The target was a bacterial four helix bundle protein.

Target sequence: MFDFENLEVYKKAKAFNAAVNRSVLRIETLDGVTKNQLRRASLSIVLNIAEGTSRFSKPDRRNFCVIARGSVFECVAVFDILKDNGQLSPEEFTTLYATAEEMSKMLFAMIRNLEN

Starting minibinder, the first baseline: QNVTLEEFKELIERGKEAAEKEKAAGADAEEMDDLMLQLDDLLEFEEQKGQSPVRLPVFRDVMEMHGMGDAFEEIIEEHNQ

Predicted structure:
């Protein structure tokens, strides 16, 4: 049994990645460089959460959570630019931002717990 | 299930082959191309992370996200023969 499969933050990361792939990455005006950056960042959240839960040492687990949270911030920064450029609707931005904020808070709590 | 990185490379190639087959059979080309790019990203992550075991549930989740869950199951069954 893999502990990460039951984590609420992992489930949110999977849903977030799916939403990004089905909507944001399908935007007709999205340039290839930005598309690749966002695809990698979005998947990185999922991968680093999963990897962190499998590590035996707390410093390793914590580091993967830190990387995952950084990838959440990277996605939000891209969304913000796309919103300002008119490429991402304010409604879609708000939905993605809410999920990203929830993930960030969960990851922060996990990081704090691994410091003690 | 213990899968070596070399075995995982083969599983990823089979996933990409399945996506190519579905595309040739009339499946959404953009969806299958996106799947293949995510499989490349997943393999790259596993190659860079070092000594930790390969994460097959993430491979399953990526395949399922693109509607390829049945193909994933076939790939794993074949691997276990």
């Amino acid at each position: 049994m893999f502990d990460f499969e039951n984590l609420e933050v992992y489930k949110k990361a999977k849903a977030f990645n799916a939403a990004v792939n089905r909507s944001v990455l399908r935007i007709e005006t999205l340039d290839g460089v930005t598309k690749n950056q966002l695809r990698r960042a979005s998947l990185s959240i999922v991968l680093n959460i999963a990897e962190g839960t499998s590590r035996f040492s707390k410093p390793d687990r914590r580091n993967f959570c830190v990387i995952a949270r950084g990838s959440v911030f990277e996605c939000v920064a891209v969304f913000d630019i796309l919103k300002d450029n008119g490429q991402l609707s304010p409604e879609e931005f708000t939905t993605l931002y809410a999920t990203a904020e929830e993930m960030s808070k969960m990851l922060f709590a996990m990081i704090r717990n691994l410091e003690n | 299930q213990n899968v070596t990185l070399e075995e995982f490379k083969e599983l990823i190639e089979r996933g990409k082959e399945a996506a190519e087959k579905e595309k040739a059979a009339g499946a959404d080309a953009e969806e299958m191309d996106d799947l293949m790019l995510q499989l490349d990203d997943l393999l790259e992550f596993e190659e860079q992370k070092g000594q930790s075991p390969v994460r097959l549930p993430v491979f399953r989740d990526v395949m399922e996200m693109h509607g390829m869950g049945d193909a994933f199951e076939e790939i794993i069954e074949e691997h276990n023969q």

All structures and outcomes here were computed rather than measured, so real binding may differ.

The first variant changed binder phenylalanine 45 to asparagine and serine 52 to alanine, and was predicted to bind far worse. Phe45 had rested against target Leu47, Asn48 and Glu51, while Ser52 had hydrogen-bonded to that glutamate. The variant could not be placed reliably, perhaps because it lost both supports.

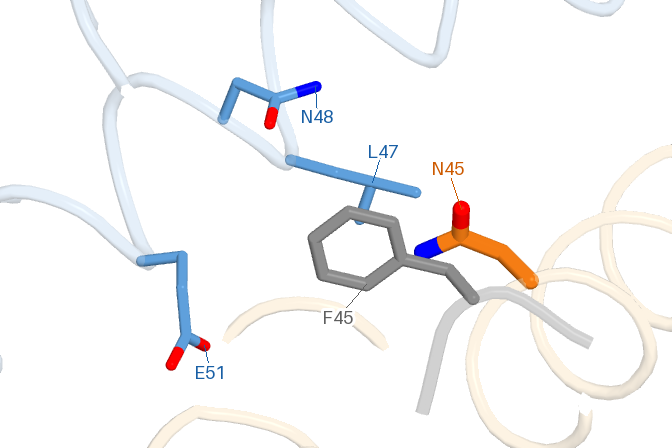
Binder phenylalanine 45 to asparagine is shown with the old side chain gray, the new one orange, and target Leu47, Asn48 and Glu51 blue. Dashes in these pictures mark polar contacts in a single prediction; some don't hold up in repeat predictions, and the text doesn't count them.

Glutamine 38 to asparagine with phenylalanine 45 to leucine raised predicted affinity and became the baseline. Asn38 kept the contacts with target Asn21 and Arg39. Leu45 still met target Leu47 but shifted toward Arg40, Leu43 and Ser44, while binder Asp41 lost its salt bridge to Arg40. Either substitution could have been responsible.

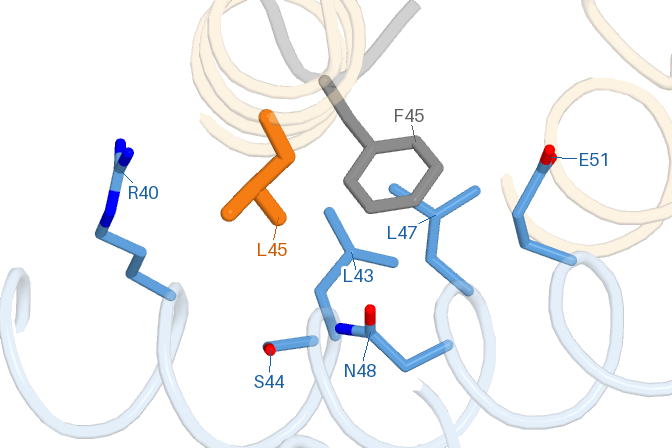
Binder phenylalanine 45 to leucine appears among target Arg40, Leu43, Ser44 and Leu47.

Asparagine 38 to aspartate with arginine 55 to asparagine was predicted to diminish binding. Asp38 traded a hydrogen bond to target Asn21 for a salt bridge to Arg39. In the binder's loop, the shorter Asn55 lost a salt bridge to target Glu51 and a hydrogen bond to Ser54, possibly outweighing that gain.

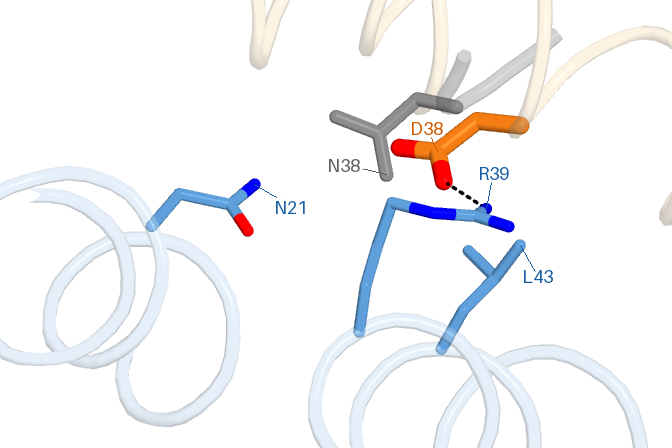
Binder asparagine 38 to aspartate appears with target Asn21, Arg39 and Leu43.

With leucine 37 to lysine and methionine 65 to glutamate, predicted affinity was far lower. Lys37 put a positive charge beside target Arg39, where leucine had offered a nonpolar surface. Glu65 lost methionine's packing against target Ala18 and Asn21. Both charges plausibly suited their surroundings poorly.

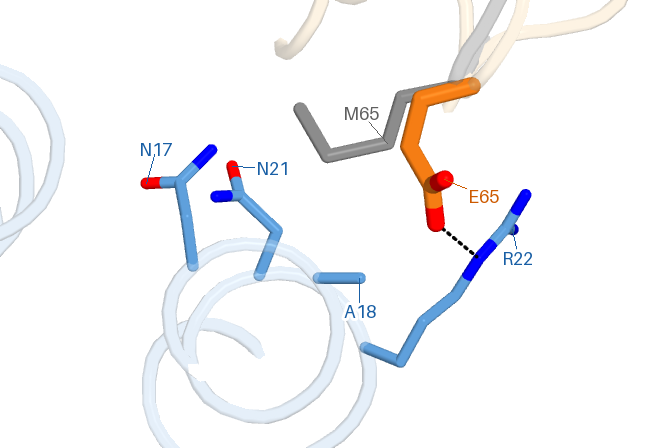
Binder methionine 65 to glutamate appears with target Ala18, Asn21 and Arg22.

Aspartate 34 to glutamate and serine 52 to threonine gave a variant predicted to bind worse. Glu34 kept the salt bridge to target Arg26 but lost the one to Lys35, suggesting that length mattered alongside charge. Thr52 gave up only a faint contact with target Glu51.

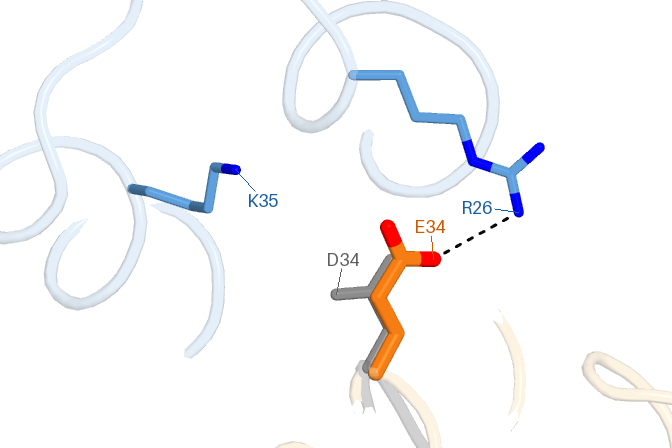
Binder aspartate 34 to glutamate appears beside target Arg26 and Lys35.

Leucine 45 to phenylalanine with histidine 66 to phenylalanine was predicted to boost binding, and both were carried forward. The restored Phe45 again covered target Leu47, Asn48 and Glu51, and binder Asp41 regained its bridge to target Arg40. On the binder's third helix, Phe66 settled against target Asn21, which histidine had only grazed. Their contributions could not be separated.

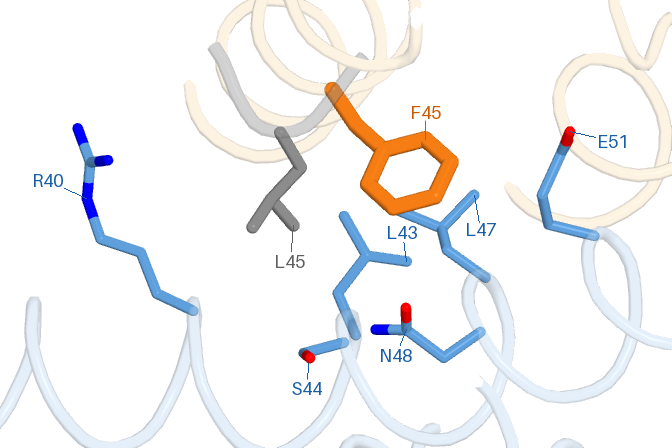
Binder leucine 45 to phenylalanine appears among target Leu43, Leu47, Asn48 and Glu51.

Leucine 37 to tryptophan with lysine 49 to arginine sharply lowered predicted affinity. Trp37 still lay against target Arg39, and Arg49 still paired with target Glu51, so their own contacts did not explain the drop. Elsewhere, the binder's loop lost hydrogen bonds to target Glu51 and Ser54.

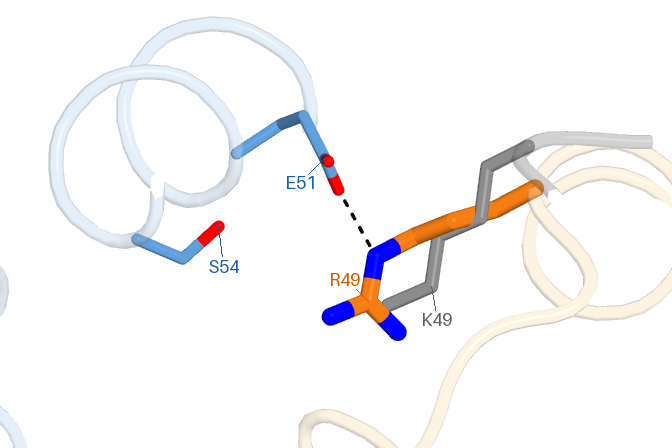
Binder lysine 49 to arginine appears beside target Glu51 and Ser54.

The variant carrying leucine 37 to isoleucine and aspartate 61 to asparagine was predicted to bind much worse. Ile37 stayed against target Arg39. Neutral Asn61 lost the salt bridge to target Lys14 and the hydrogen bond to Tyr10, a likely cost, though isoleucine's different branching may also have mattered.

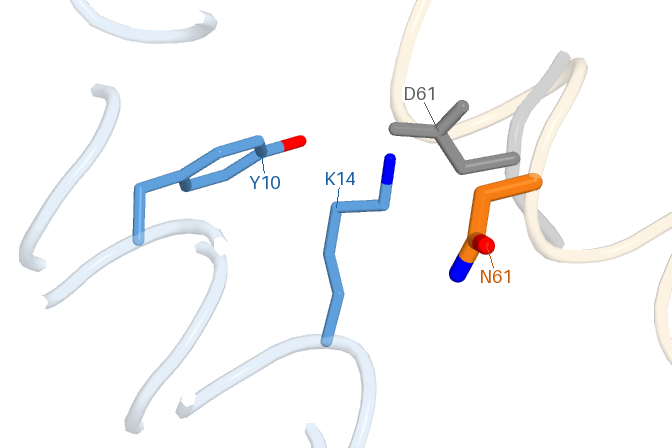
Binder aspartate 61 to asparagine appears with target Tyr10 and Lys14.

Phenylalanine 45 to glycine with arginine 60 to methionine was predicted to diminish binding greatly. No dependable complex emerged. The substitutions removed the ring covering target Leu47 and the charge paired with target Glu5, and glycine may also have loosened the binder's second helix.

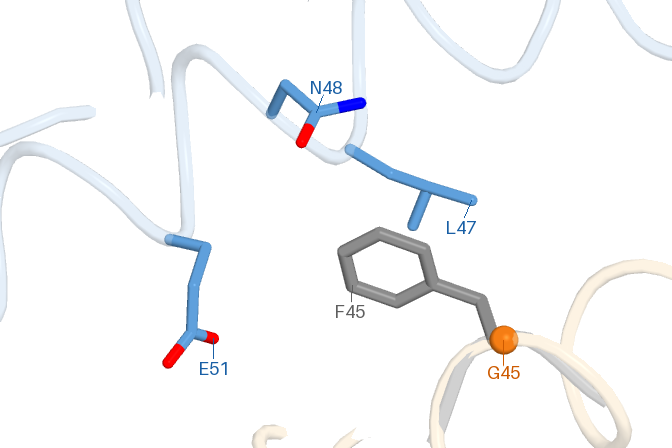
Binder phenylalanine 45 to glycine is overlaid on the baseline pose, near target Leu47, Asn48 and Glu51.

Aspartate 41 to proline with methionine 65 to leucine left predicted affinity about level, and the baseline stayed. Pro41 lost the salt bridges to target Arg39 and Arg40 but nestled against Arg40 and Leu43. Leu65 preserved contact with target Ala18 and Asn21. Added packing and a new bridge from binder Asp34 to target Arg39 may have compensated.

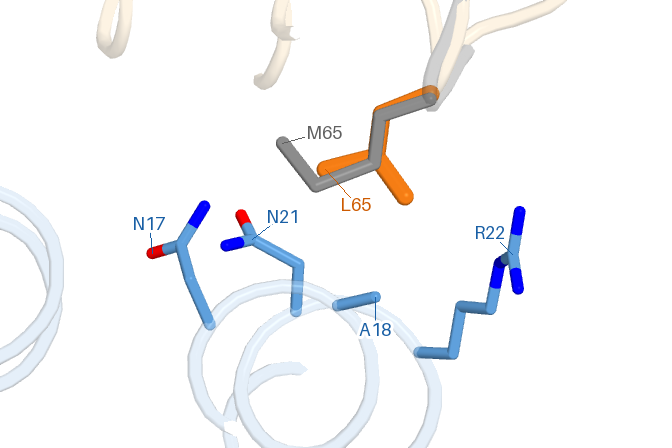
Binder methionine 65 to leucine appears with target Ala18, Asn21 and Arg22.

After asparagine 38 to alanine and arginine 55 to alanine, predicted affinity was much lower, and the binder's placement became uncertain. Methyl groups could not reproduce Asn38's hydrogen bond to target Asn21 or binder Arg55's polar links to target Glu51 and Ser54.

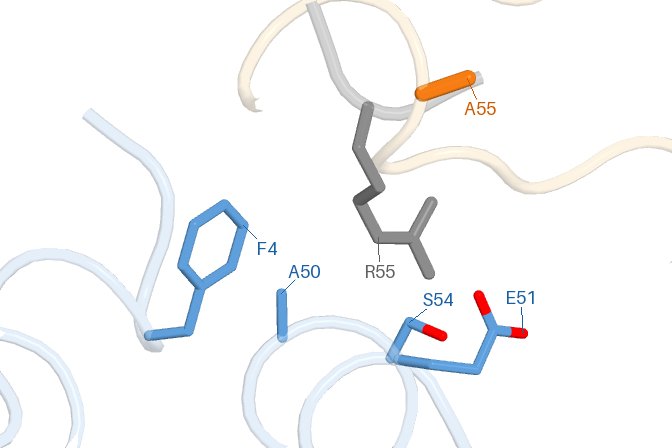
Binder arginine 55 to alanine appears with target Phe4, Glu51 and Ser54.

Arginine 55 to threonine with arginine 60 to isoleucine was predicted to diminish binding. The salt bridges to target Glu51 and Glu5 both disappeared. Thr55 found target Leu47 instead, apparently too little to replace them.

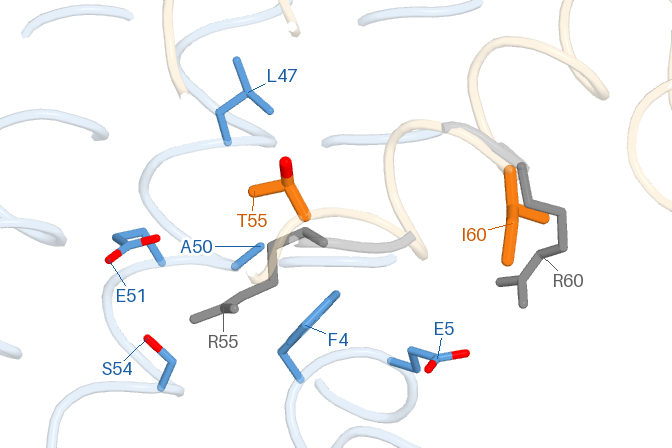
Binder arginine 55 to threonine and arginine 60 to isoleucine appear with target Glu5, Leu47 and Glu51.

Glutamate 46 to lysine with phenylalanine 59 to methionine was predicted to bind better and became the baseline. Glu46 had lacked a steady partner, whereas Lys46 formed a salt bridge with target Glu51. Binder Asn38 also moved its hydrogen bond from target Asn21 to Arg39. The new charge pair was a plausible cause, although position 59, without lasting target contact in either form, could have acted indirectly.

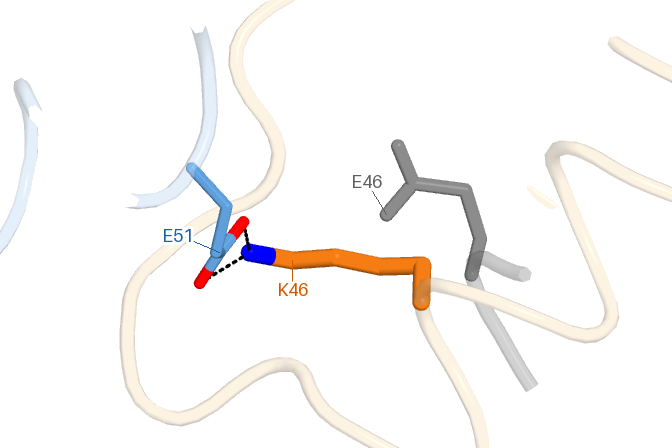
Binder glutamate 46 to lysine appears beside target Glu51.

Phenylalanine 45 to tyrosine with arginine 55 to valine left predicted binding essentially unchanged, and neither was kept. Tyr45 stayed on target Leu47 and hydrogen-bonded to Glu51, which lost its bridge to binder Lys46. Val55 gave up contacts with target Thr53 and Ser54. Gains such as binder Glu44 pairing with target Arg40 may have balanced these losses.

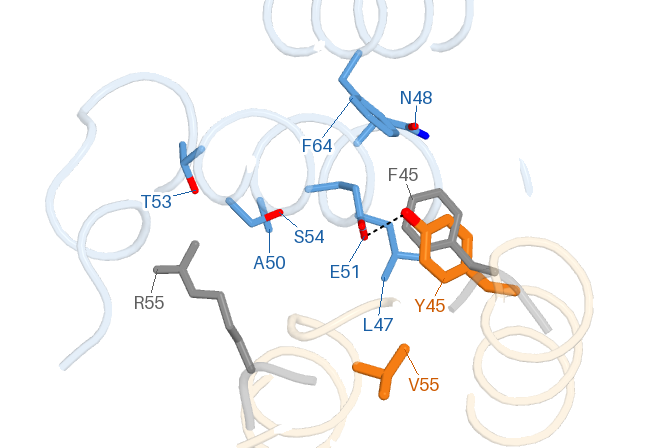
Binder phenylalanine 45 to tyrosine and arginine 55 to valine appear with target Leu47, Glu51, Thr53 and Ser54.

For leucine 37 to glutamine with phenylalanine 45 to alanine, predicted affinity fell steeply. No trustworthy arrangement was found, consistent with losing nonpolar surface against both target Arg39 and the patch around target Leu47.

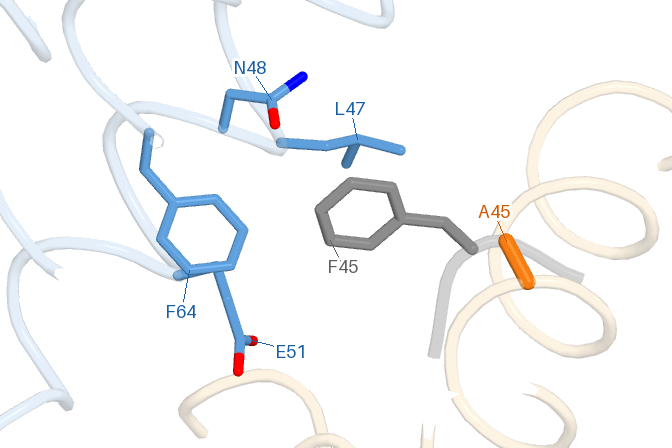
Binder phenylalanine 45 to alanine is overlaid on the baseline pose, near target Leu47, Asn48 and Glu51.

Glutamate 30 to aspartate with aspartate 61 to asparagine was predicted to bind worse. The shorter Asp30 no longer reached target Arg26 and Lys35. Asn61 kept the hydrogen bond to target Tyr10 this time, but again lost the bridge to Lys14. Either loss of charge pairing could have contributed.

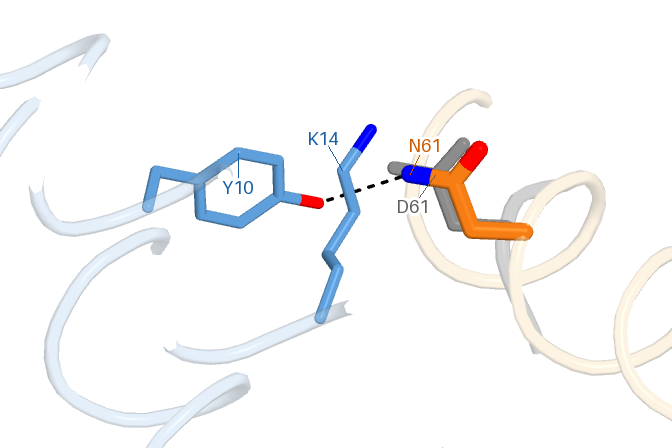
Binder aspartate 61 to asparagine appears beside target Tyr10 and Lys14.

Lysine 46 to tyrosine with valine 62 to glycine lowered predicted affinity. Tyr46 merely brushed target Glu51, forfeiting the salt bridge. Gly62 lost a marginal contact with target Leu43 and may have destabilized the binder's third helix.

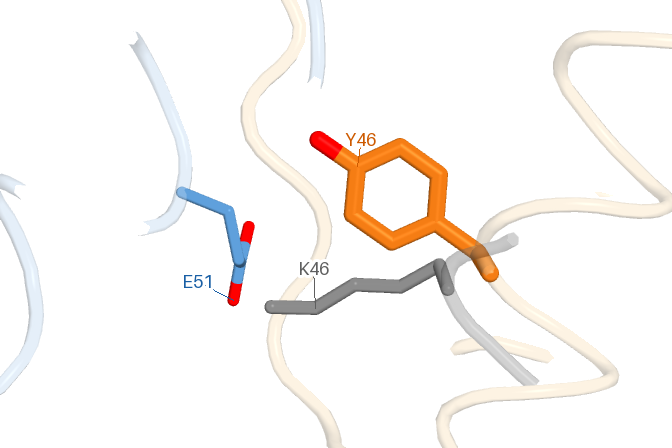
Binder lysine 46 to tyrosine appears beside target Glu51.

Leucine 37 to glutamate with glutamine 51 to leucine was predicted to bind far worse, even though Glu37 formed a salt bridge with target Arg39. Binder Gln51 had lain against target Arg55 and hydrogen-bonded to it, and Leu51 did neither. That loss, or the removal of Leu37's nonpolar side chain, may have outweighed the new pair.

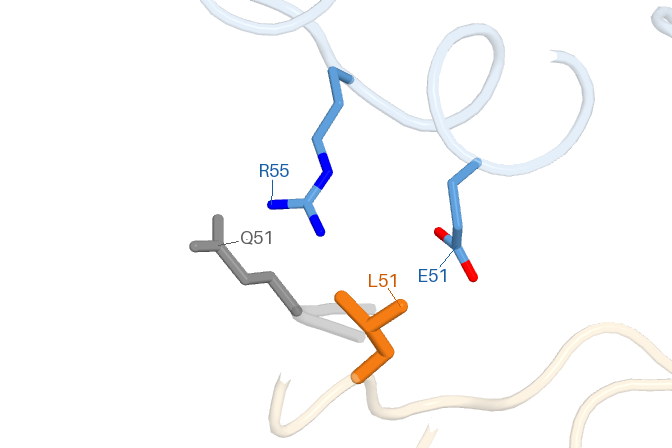
Binder glutamine 51 to leucine appears with target Glu51 and Arg55, the old binder overlaid on the new pose.

The best design was predicted to bind far better than the start. It carried glutamine 38 to asparagine, glutamate 46 to lysine, phenylalanine 59 to methionine and histidine 66 to phenylalanine.

Final sequence: QNVTLEEFKELIERGKEAAEKEKAAGADAEEMDDLMLNLDDLLEFKEQKGQSPVRLPVMRDVMEMFGMGDAFEEIIEEHNQ

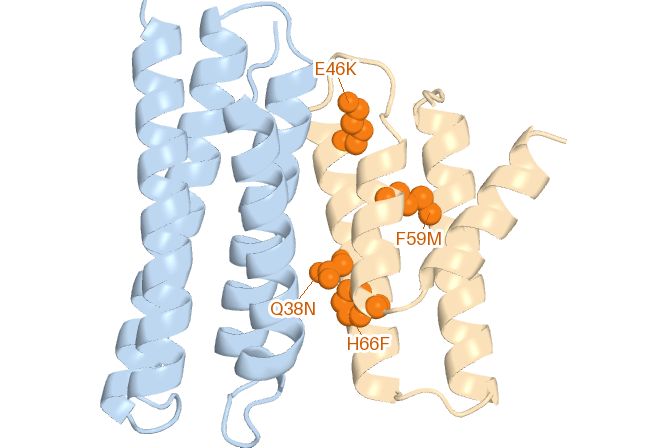
The final complex shows the target in pale blue and the binder in pale orange, with side chains that differ from the start as orange spheres.

Because substitutions came in pairs, preferences at single positions remained inferences. On the binder's second helix, the predictions favored a large hydrophobic side chain at 45 against target Leu47, whether phenylalanine, leucine or tyrosine. They also favored Leu37 against target Arg39, since every variant replacing it fared far worse.

Around these, they favored complementary charges: binder Glu30 and Asp34 near target Arg26 and Lys35, binder Asp61 at target Lys14, and binder Lys46 at target Glu51. Hydrogen bonds from binder Asn38 and Gln51 and nonpolar packing at 65 rounded out the interface, while binder Asp41 and Arg55 appeared replaceable when other contacts compensated. The predictions argued against small side chains at 45, charge at 37 or 65, neutralizing Asp61, changing the reach of the acids at 30 and 34, and glycine within the helices.